# A helical minibinder against a putative pre-16S rRNA nuclease

How do you cover a protein surface that is both greasy and charged? That was the problem posed by this bacterial putative pre-16S rRNA nuclease, where prolines, methionines and aromatic rings shared a site with arginines. Every structure and outcome here was computed, with no experiment behind it.

The target sequence: MQPVPRILGLDVGTRTIGVAVSDPMGWFARGVTTVQRHSWKADLAQLKAILTQYEVAQLVVGLPLGSNGEMTEQARYSRGAAERIIKEFPHLQLSYIDESYSTESAKASLRATGMKRRKQKALIDQQAAVHILQDFLDQEQRRQEAQNREANRQLLANNNTTN

The starting binder, 83 residues in two helices: DLKREMKEIFRFLFQMRDIFLDQFRKIVEKYKGSPAGKKLDKAYKKIKKQLDKKLDELYELMAEIMDLYERRRRRRRRRRRRR

In silico complex, binder last:
């Protein structure tokens, strides 16, 4: 299995931007930093340094949707920030994650490891950007597994359909 | 399967990383504002940077190992199907 392009996860707030990055295998997210916001010029310069350091190809931004999936004011804010970032770095692929579902998926995955409740609490207290990116990575893993199963079925079907 | 088992090992390493760094950060915060606190903060940043660099190197090494395993598995399957 070869390394995959790195993915940066962002939790964009009004005062801070939480930043996480994927590992080279695309399995797990980890925290990088929290950008203290001052101006778009300063914020983008800090993001550029991180994007360059990890050779990031994809940006994942959390959308804090409402409990019924509706677009909240905070979600519109996050989307606008993501669009501003992509305008500066147009080579990045942009994806969004609904934060309400991603948080619960991350908690379920941590419970499945059998970790003690105390250690689970410490991981749950991590930056929102880690949870956002981890949910995206989990979704991508499920998508890739489904594609692999379909490719295997096509291979077997082709072998069985020899005229 | 090998991929799932390796992923579980790295899941455990990441959990240990997070717990270790969280405990270290709590110590740095406890001594904030003292000369010891300044040294601890500097050490935390260095340790985090080196730990994350080493973890990335371990992931890359594991990717190479898994690629070799996948190549052997494919060659064995082709030999069984050849007459």

Each mutant was made from the best binder so far, the working design, and compared with it.

## Around the target's Arg30

Take first the binder carrying Q15R and D52N, which was predicted to underperform the starting design. Binder Gln15 had no steady contact, but Asp52 had formed a salt bridge with target Arg30. The mutant could not be placed reliably, so the lost charge was only a suspect.

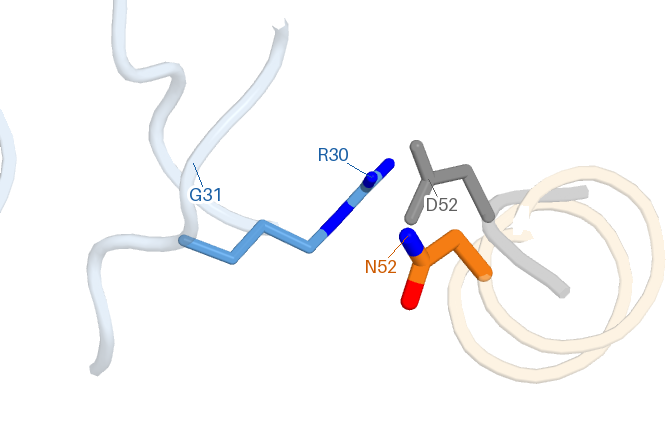
D52N beside target Arg30 and Gly31, with the old side chain gray, the new one orange and target residues blue. Throughout, dashed lines are the polar contacts of just the one model drawn; the text goes by what most predictions agree on, which may be fewer bonds.

K7R, E60K and R81L: predicted binding deteriorated. Binder Lys7 had rested on target Trp27 and Phe28, Glu60 had touched target Pro24, and Arg81 had hydrogen-bonded to target Asn159. No dependable structure emerged to show which change mattered.

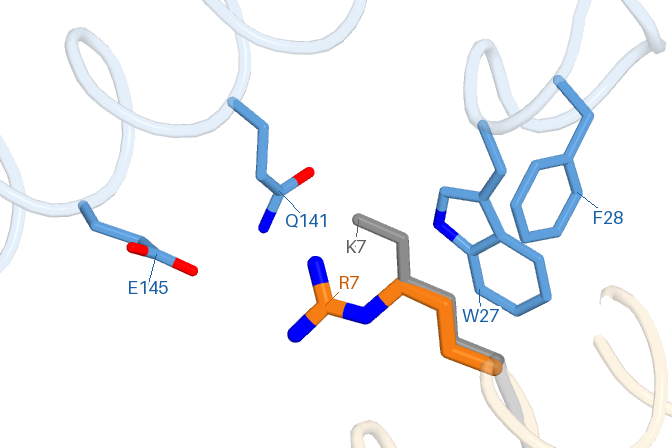
K7R laid onto the earlier pose, near target Trp27, Phe28, Gln141 and Glu145.

With K7A, K48N and D52E in place, the modelled binder appeared to underperform the working design. Its position was uncertain, but shortening both lysines may have cost Lys7 its packing and Lys48 its hydrogen bonds to the backbone of target Gly31 and Val32. Glutamate kept the charge at position 52 while altering its reach.

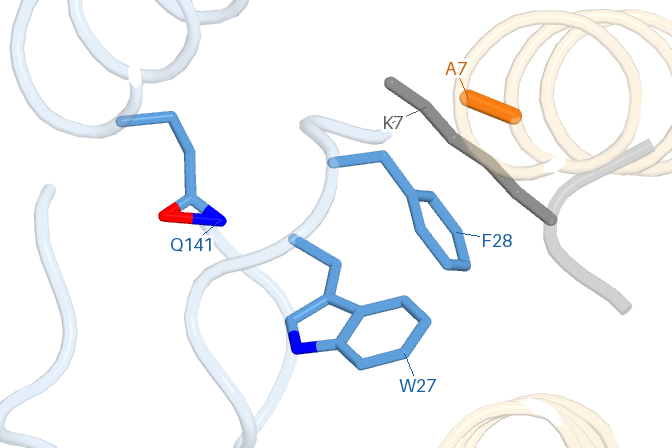
K7A beside target Trp27, Phe28 and Gln141.

Think of R17E with D18Q as a large upgrade to predicted binding. Binder Arg17 had hydrogen-bonded to the backbone of target Gly31, but also pressed its positive charge against target Arg30. Glu17 made no steady contact, while Gln18, replacing an unengaged aspartate, just grazed that arginine. Relief of repulsion was a plausible reason, though the mutations were never separated. Elsewhere, binder Met62 gained packing on target Met25 and Trp27, and Lys48 lost its bond to target Val32. Both mutations were carried forward.

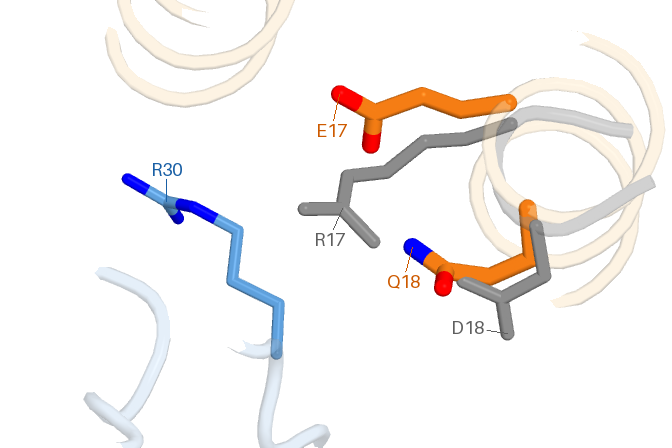
R17E and D18Q near target Arg30, with the old binder laid onto the new pose.

K7M, D52W and D56Y made the binder far inferior to this new working design in computed binding. Binder Asp52 had paired with target Arg30, and Asp56 with target Arg6 and Arg30. Neutral rings cannot make those salt bridges, nor could methionine replace Lys7's hydrogen bond to target Gln141. No convincing complex emerged.

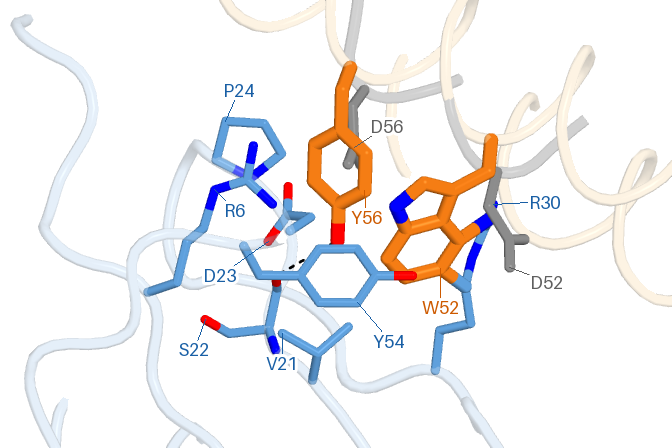
D56Y and D52W among target residues including Arg6, Pro24, Arg30 and Tyr54.

Next came the binder carrying R11K, D52N and M66V, predicted to fall far below the working design. It found no reliable placement. The charge at position 52 was gone again, but binder Arg11 had lain against target Phe28 and Met66 against target Met1, so the blame could have been shared.

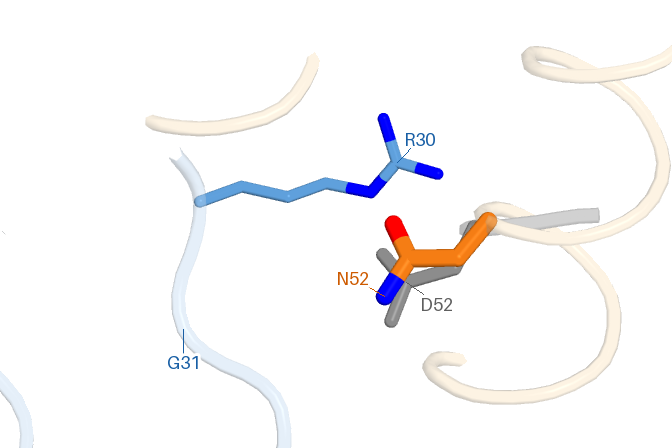
D52N beside target Arg30 and Gly31.

R11Q, D56K and D67E: modelled binding deteriorated sharply. Lysine put a positive charge where binder Asp56 had met two target arginines, suggesting repulsion, although the arrangement was unresolved. The binder also gave up Arg11, whereas Asp67 had only brushed target Met1.

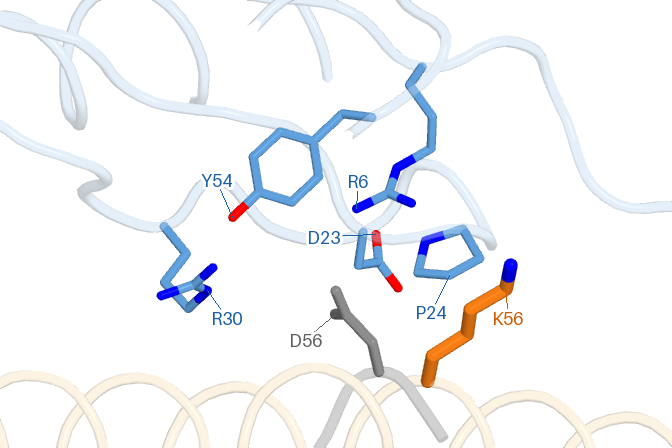
D56K with target Arg6, Asp23, Pro24, Arg30 and Tyr54.

## The target's prolines and aromatic loop

With R25Q, E60L and M62A in place, the binder was predicted to outbind the working design. Binder Glu60 had touched only target Pro24, while Leu60 reached Pro3 too, and a nonpolar side chain plausibly suited those rings. Binder Gln25 met target Met115, where arginine had lacked a steady partner, and Ala62 surrendered methionine's contacts with target Met25 and Trp27. All three were kept, their separate contributions unknown.

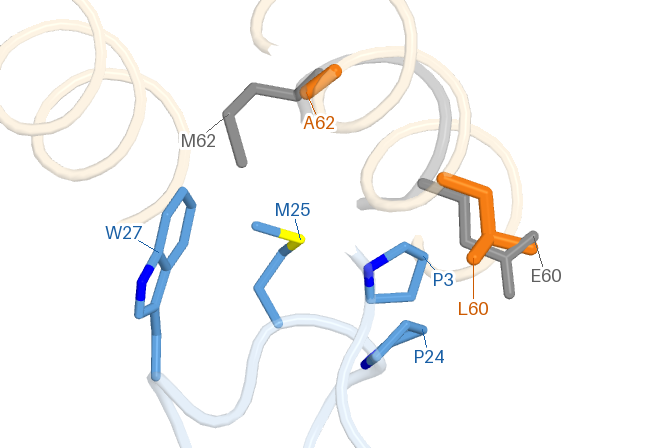
E60L and M62A with target Pro3, Pro24, Met25 and Trp27.

Think of R11Q with L60M as a large downgrade to expected binding. The binder sat differently: its residue 11 left target Phe28 and just brushed His131, while its Met60 retained target Pro24 but lost Pro3. Either loss of packing could have contributed.

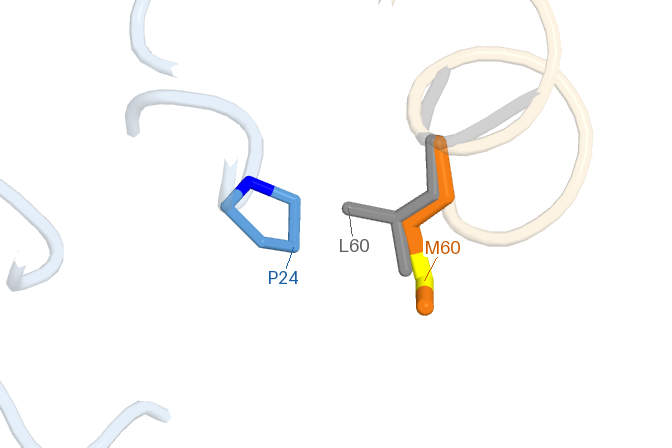
L60M beside target Pro24, with the old binder laid onto the new pose.

In predicted binding, K3R and F14Y left the binder far inferior to the working design. Binder Lys3 had leaned on target Met1, and Phe14 on target Phe28 and Ala29. Perhaps tyrosine's hydroxyl fitted poorly, but without a trustworthy structure the contacts could not explain the drop.

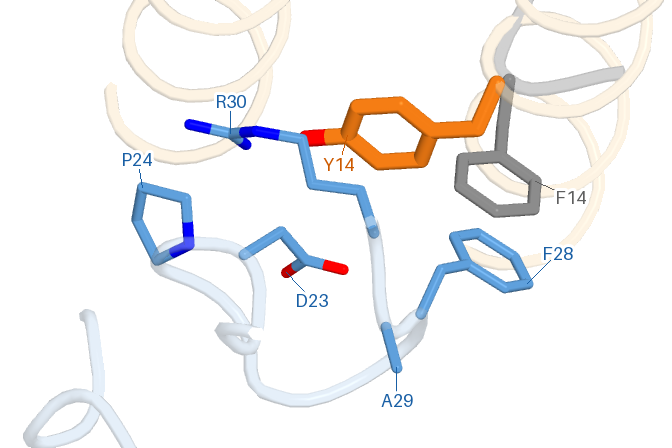
F14Y laid onto the earlier pose, near target residues including Phe28, Ala29 and Arg30.

Now consider the binder carrying K3M, R11L and D67V, which underperformed the working design in modelled binding. Residue 3 still met target Met1, residue 11 still met target Phe28, and residue 67 still skimmed target Met1 and Gln2. These unchanged contacts left the decline unexplained.

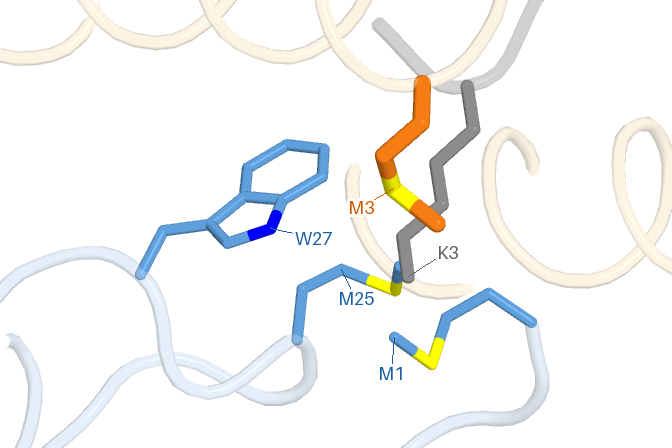
K3M with target Met1, Met25 and Trp27.

## The target's strands and neighbouring helices

Q25E, D52Q and D67M: computed binding fell steeply. Notice that binder Gln52 still lay against target Arg30 but made no salt bridge, hinting that touch alone was insufficient. However, binder Glu25 also lost target Met115, and Lys48 lost its bond to target Gly31. Binder Met67 settled against target Gln2.

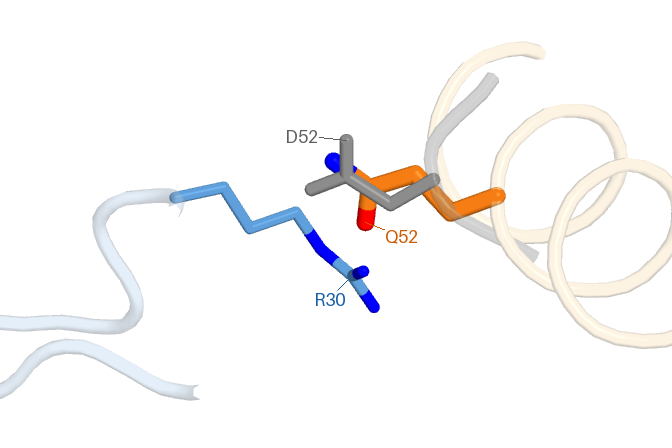
D52Q beside target Arg30.

With D56N and L60W in place, the binder appeared to trail the working design by a wide margin in predicted binding. Asparagine removed the charge that had engaged target Arg6 and Arg30, and tryptophan may have crowded target Pro3 and Pro24. The complex was too uncertain to distinguish these explanations.

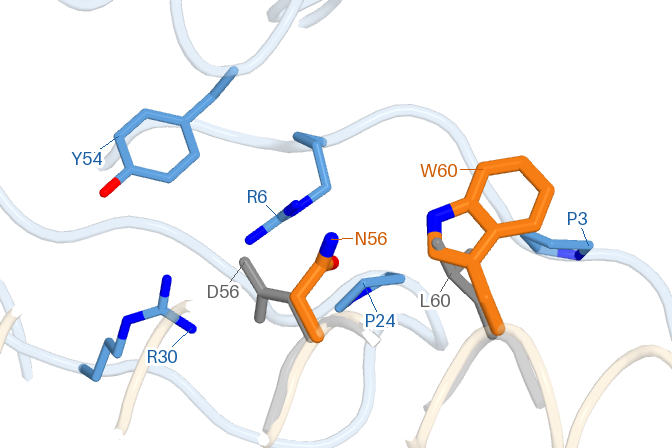
D56N and L60W laid onto the earlier pose, with target Pro3, Arg6, Pro24, Arg30 and Tyr54.

Think of F14W with Q25F as an upgrade to modelled binding. Binder Trp14 kept phenylalanine's contact with target Phe28, reached target Gln134, and hydrogen-bonded to the backbone of target Ala29, where phenylalanine had only packed. An indole offers both a broad face and an NH donor. Binder residue 25 traded target Met115 for Leu123, a natural partner for a phenyl ring, and binder Glu70 gained a hydrogen bond to the backbone of target Met1. The pair joined the working design.

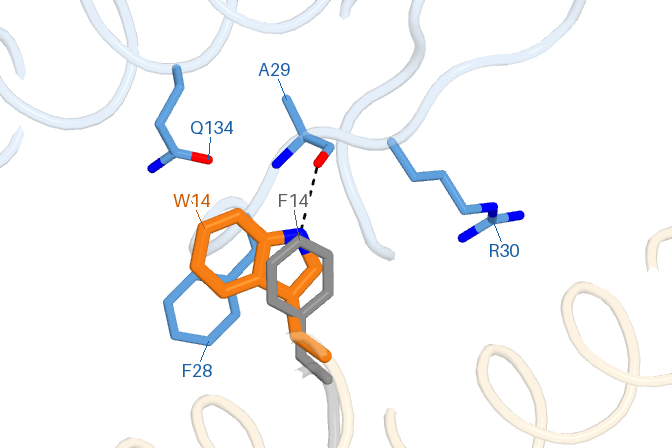
F14W with target Phe28, Ala29, Arg30 and Gln134.

## Near the target's Met1 and Trp27

M6V and D41E left the binder on par with the working design in expected binding. Binder Val6 rested on target Trp27, which methionine had only grazed, and residue 41 remained unengaged. Binder Phe25 gained target Gln120, but Met66 lost target Trp27 and Glu70 lost its bond to target Met1. The changes may have cancelled, and neither mutation was kept.

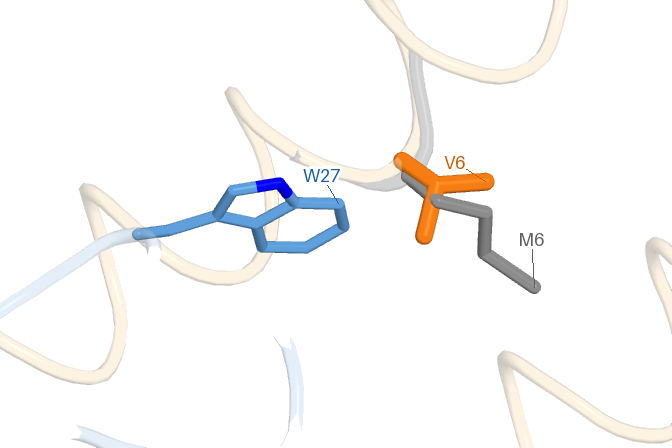
M6V beside target Trp27.

Then came the binder carrying K3V and Y69W, predicted to match the working design. Valine touched target Met1 as lysine had, and neither ring at position 69 found a steady partner. Binder Glu70 added packing against target Met1, without evident benefit. The working design stayed as it was.

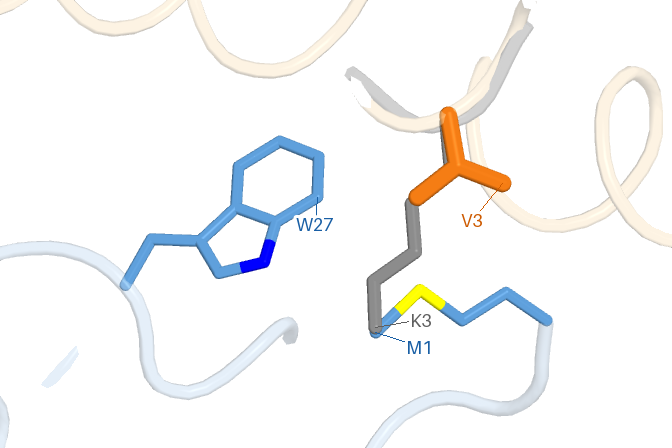
K3V with target Met1 and Trp27.

K7R and D56K: predicted binding deteriorated greatly. Binder Lys7 had engaged target Trp27, Phe28 and Gln141, and arginine may have fitted differently. Charge reversal opposite target Arg6 and Arg30 was again a likely problem, though no reliable structure was available to confirm it.

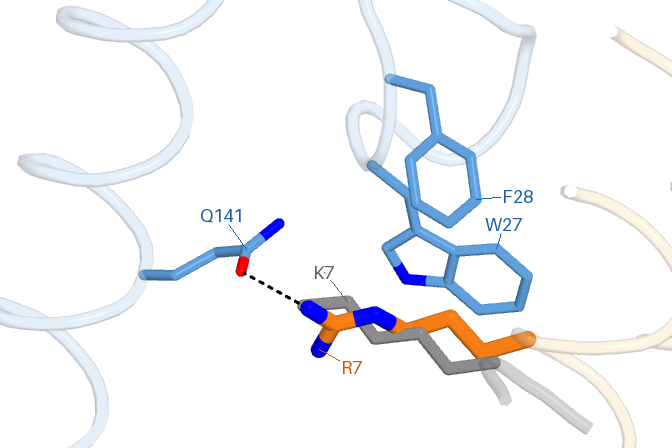
K7R beside target Trp27, Phe28 and Gln141.

## The interface as a whole

The best design was the one reached with F14W and Q25F. Relative to the start it carried F14W, R17E, D18Q, R25F, E60L and M62A, and it was predicted to bind far better, with a confidently modelled interface.

Its sequence: DLKREMKEIFRFLWQMEQIFLDQFFKIVEKYKGSPAGKKLDKAYKKIKKQLDKKLDELYLLAAEIMDLYERRRRRRRRRRRRR

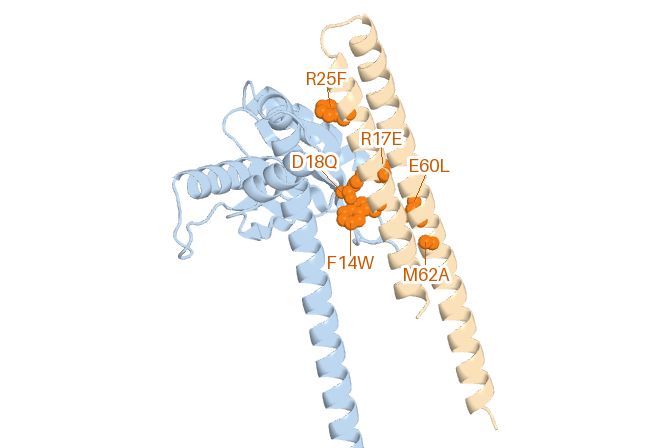
The whole final complex, with the target pale blue, the binder pale orange and side chains that differ from the start as orange spheres.

So what did this target want? The predictions favored aspartates at binder positions 52 and 56, the first facing target Arg30 and the second both Arg6 and Arg30. Every mutant that replaced either fared worse, although always alongside other mutations.

Around those charges they favored packing. On the binder's second helix, Tyr59 spread across the target loop from Asp23 to Phe28, Leu60 covered the two prolines, and Ala63 and Met66 extended the nonpolar contact. On its first helix, Lys7, Phe10 and Arg11 lay against the target's Trp27 and Phe28 patch, Trp14 combined packing with a backbone hydrogen bond, and Phe25 reached target Leu123. Binder positions 3, 6, 41 and 69 tolerated some change.

With the caution that no mutation was tested alone, the predictions favored keeping Lys7 and Arg11, choosing leucine at 60 and tryptophan at 14 over their chemical relatives, and avoiding neutral replacements for the two aspartates or positive charge at 17 and 56, beside the target's arginines.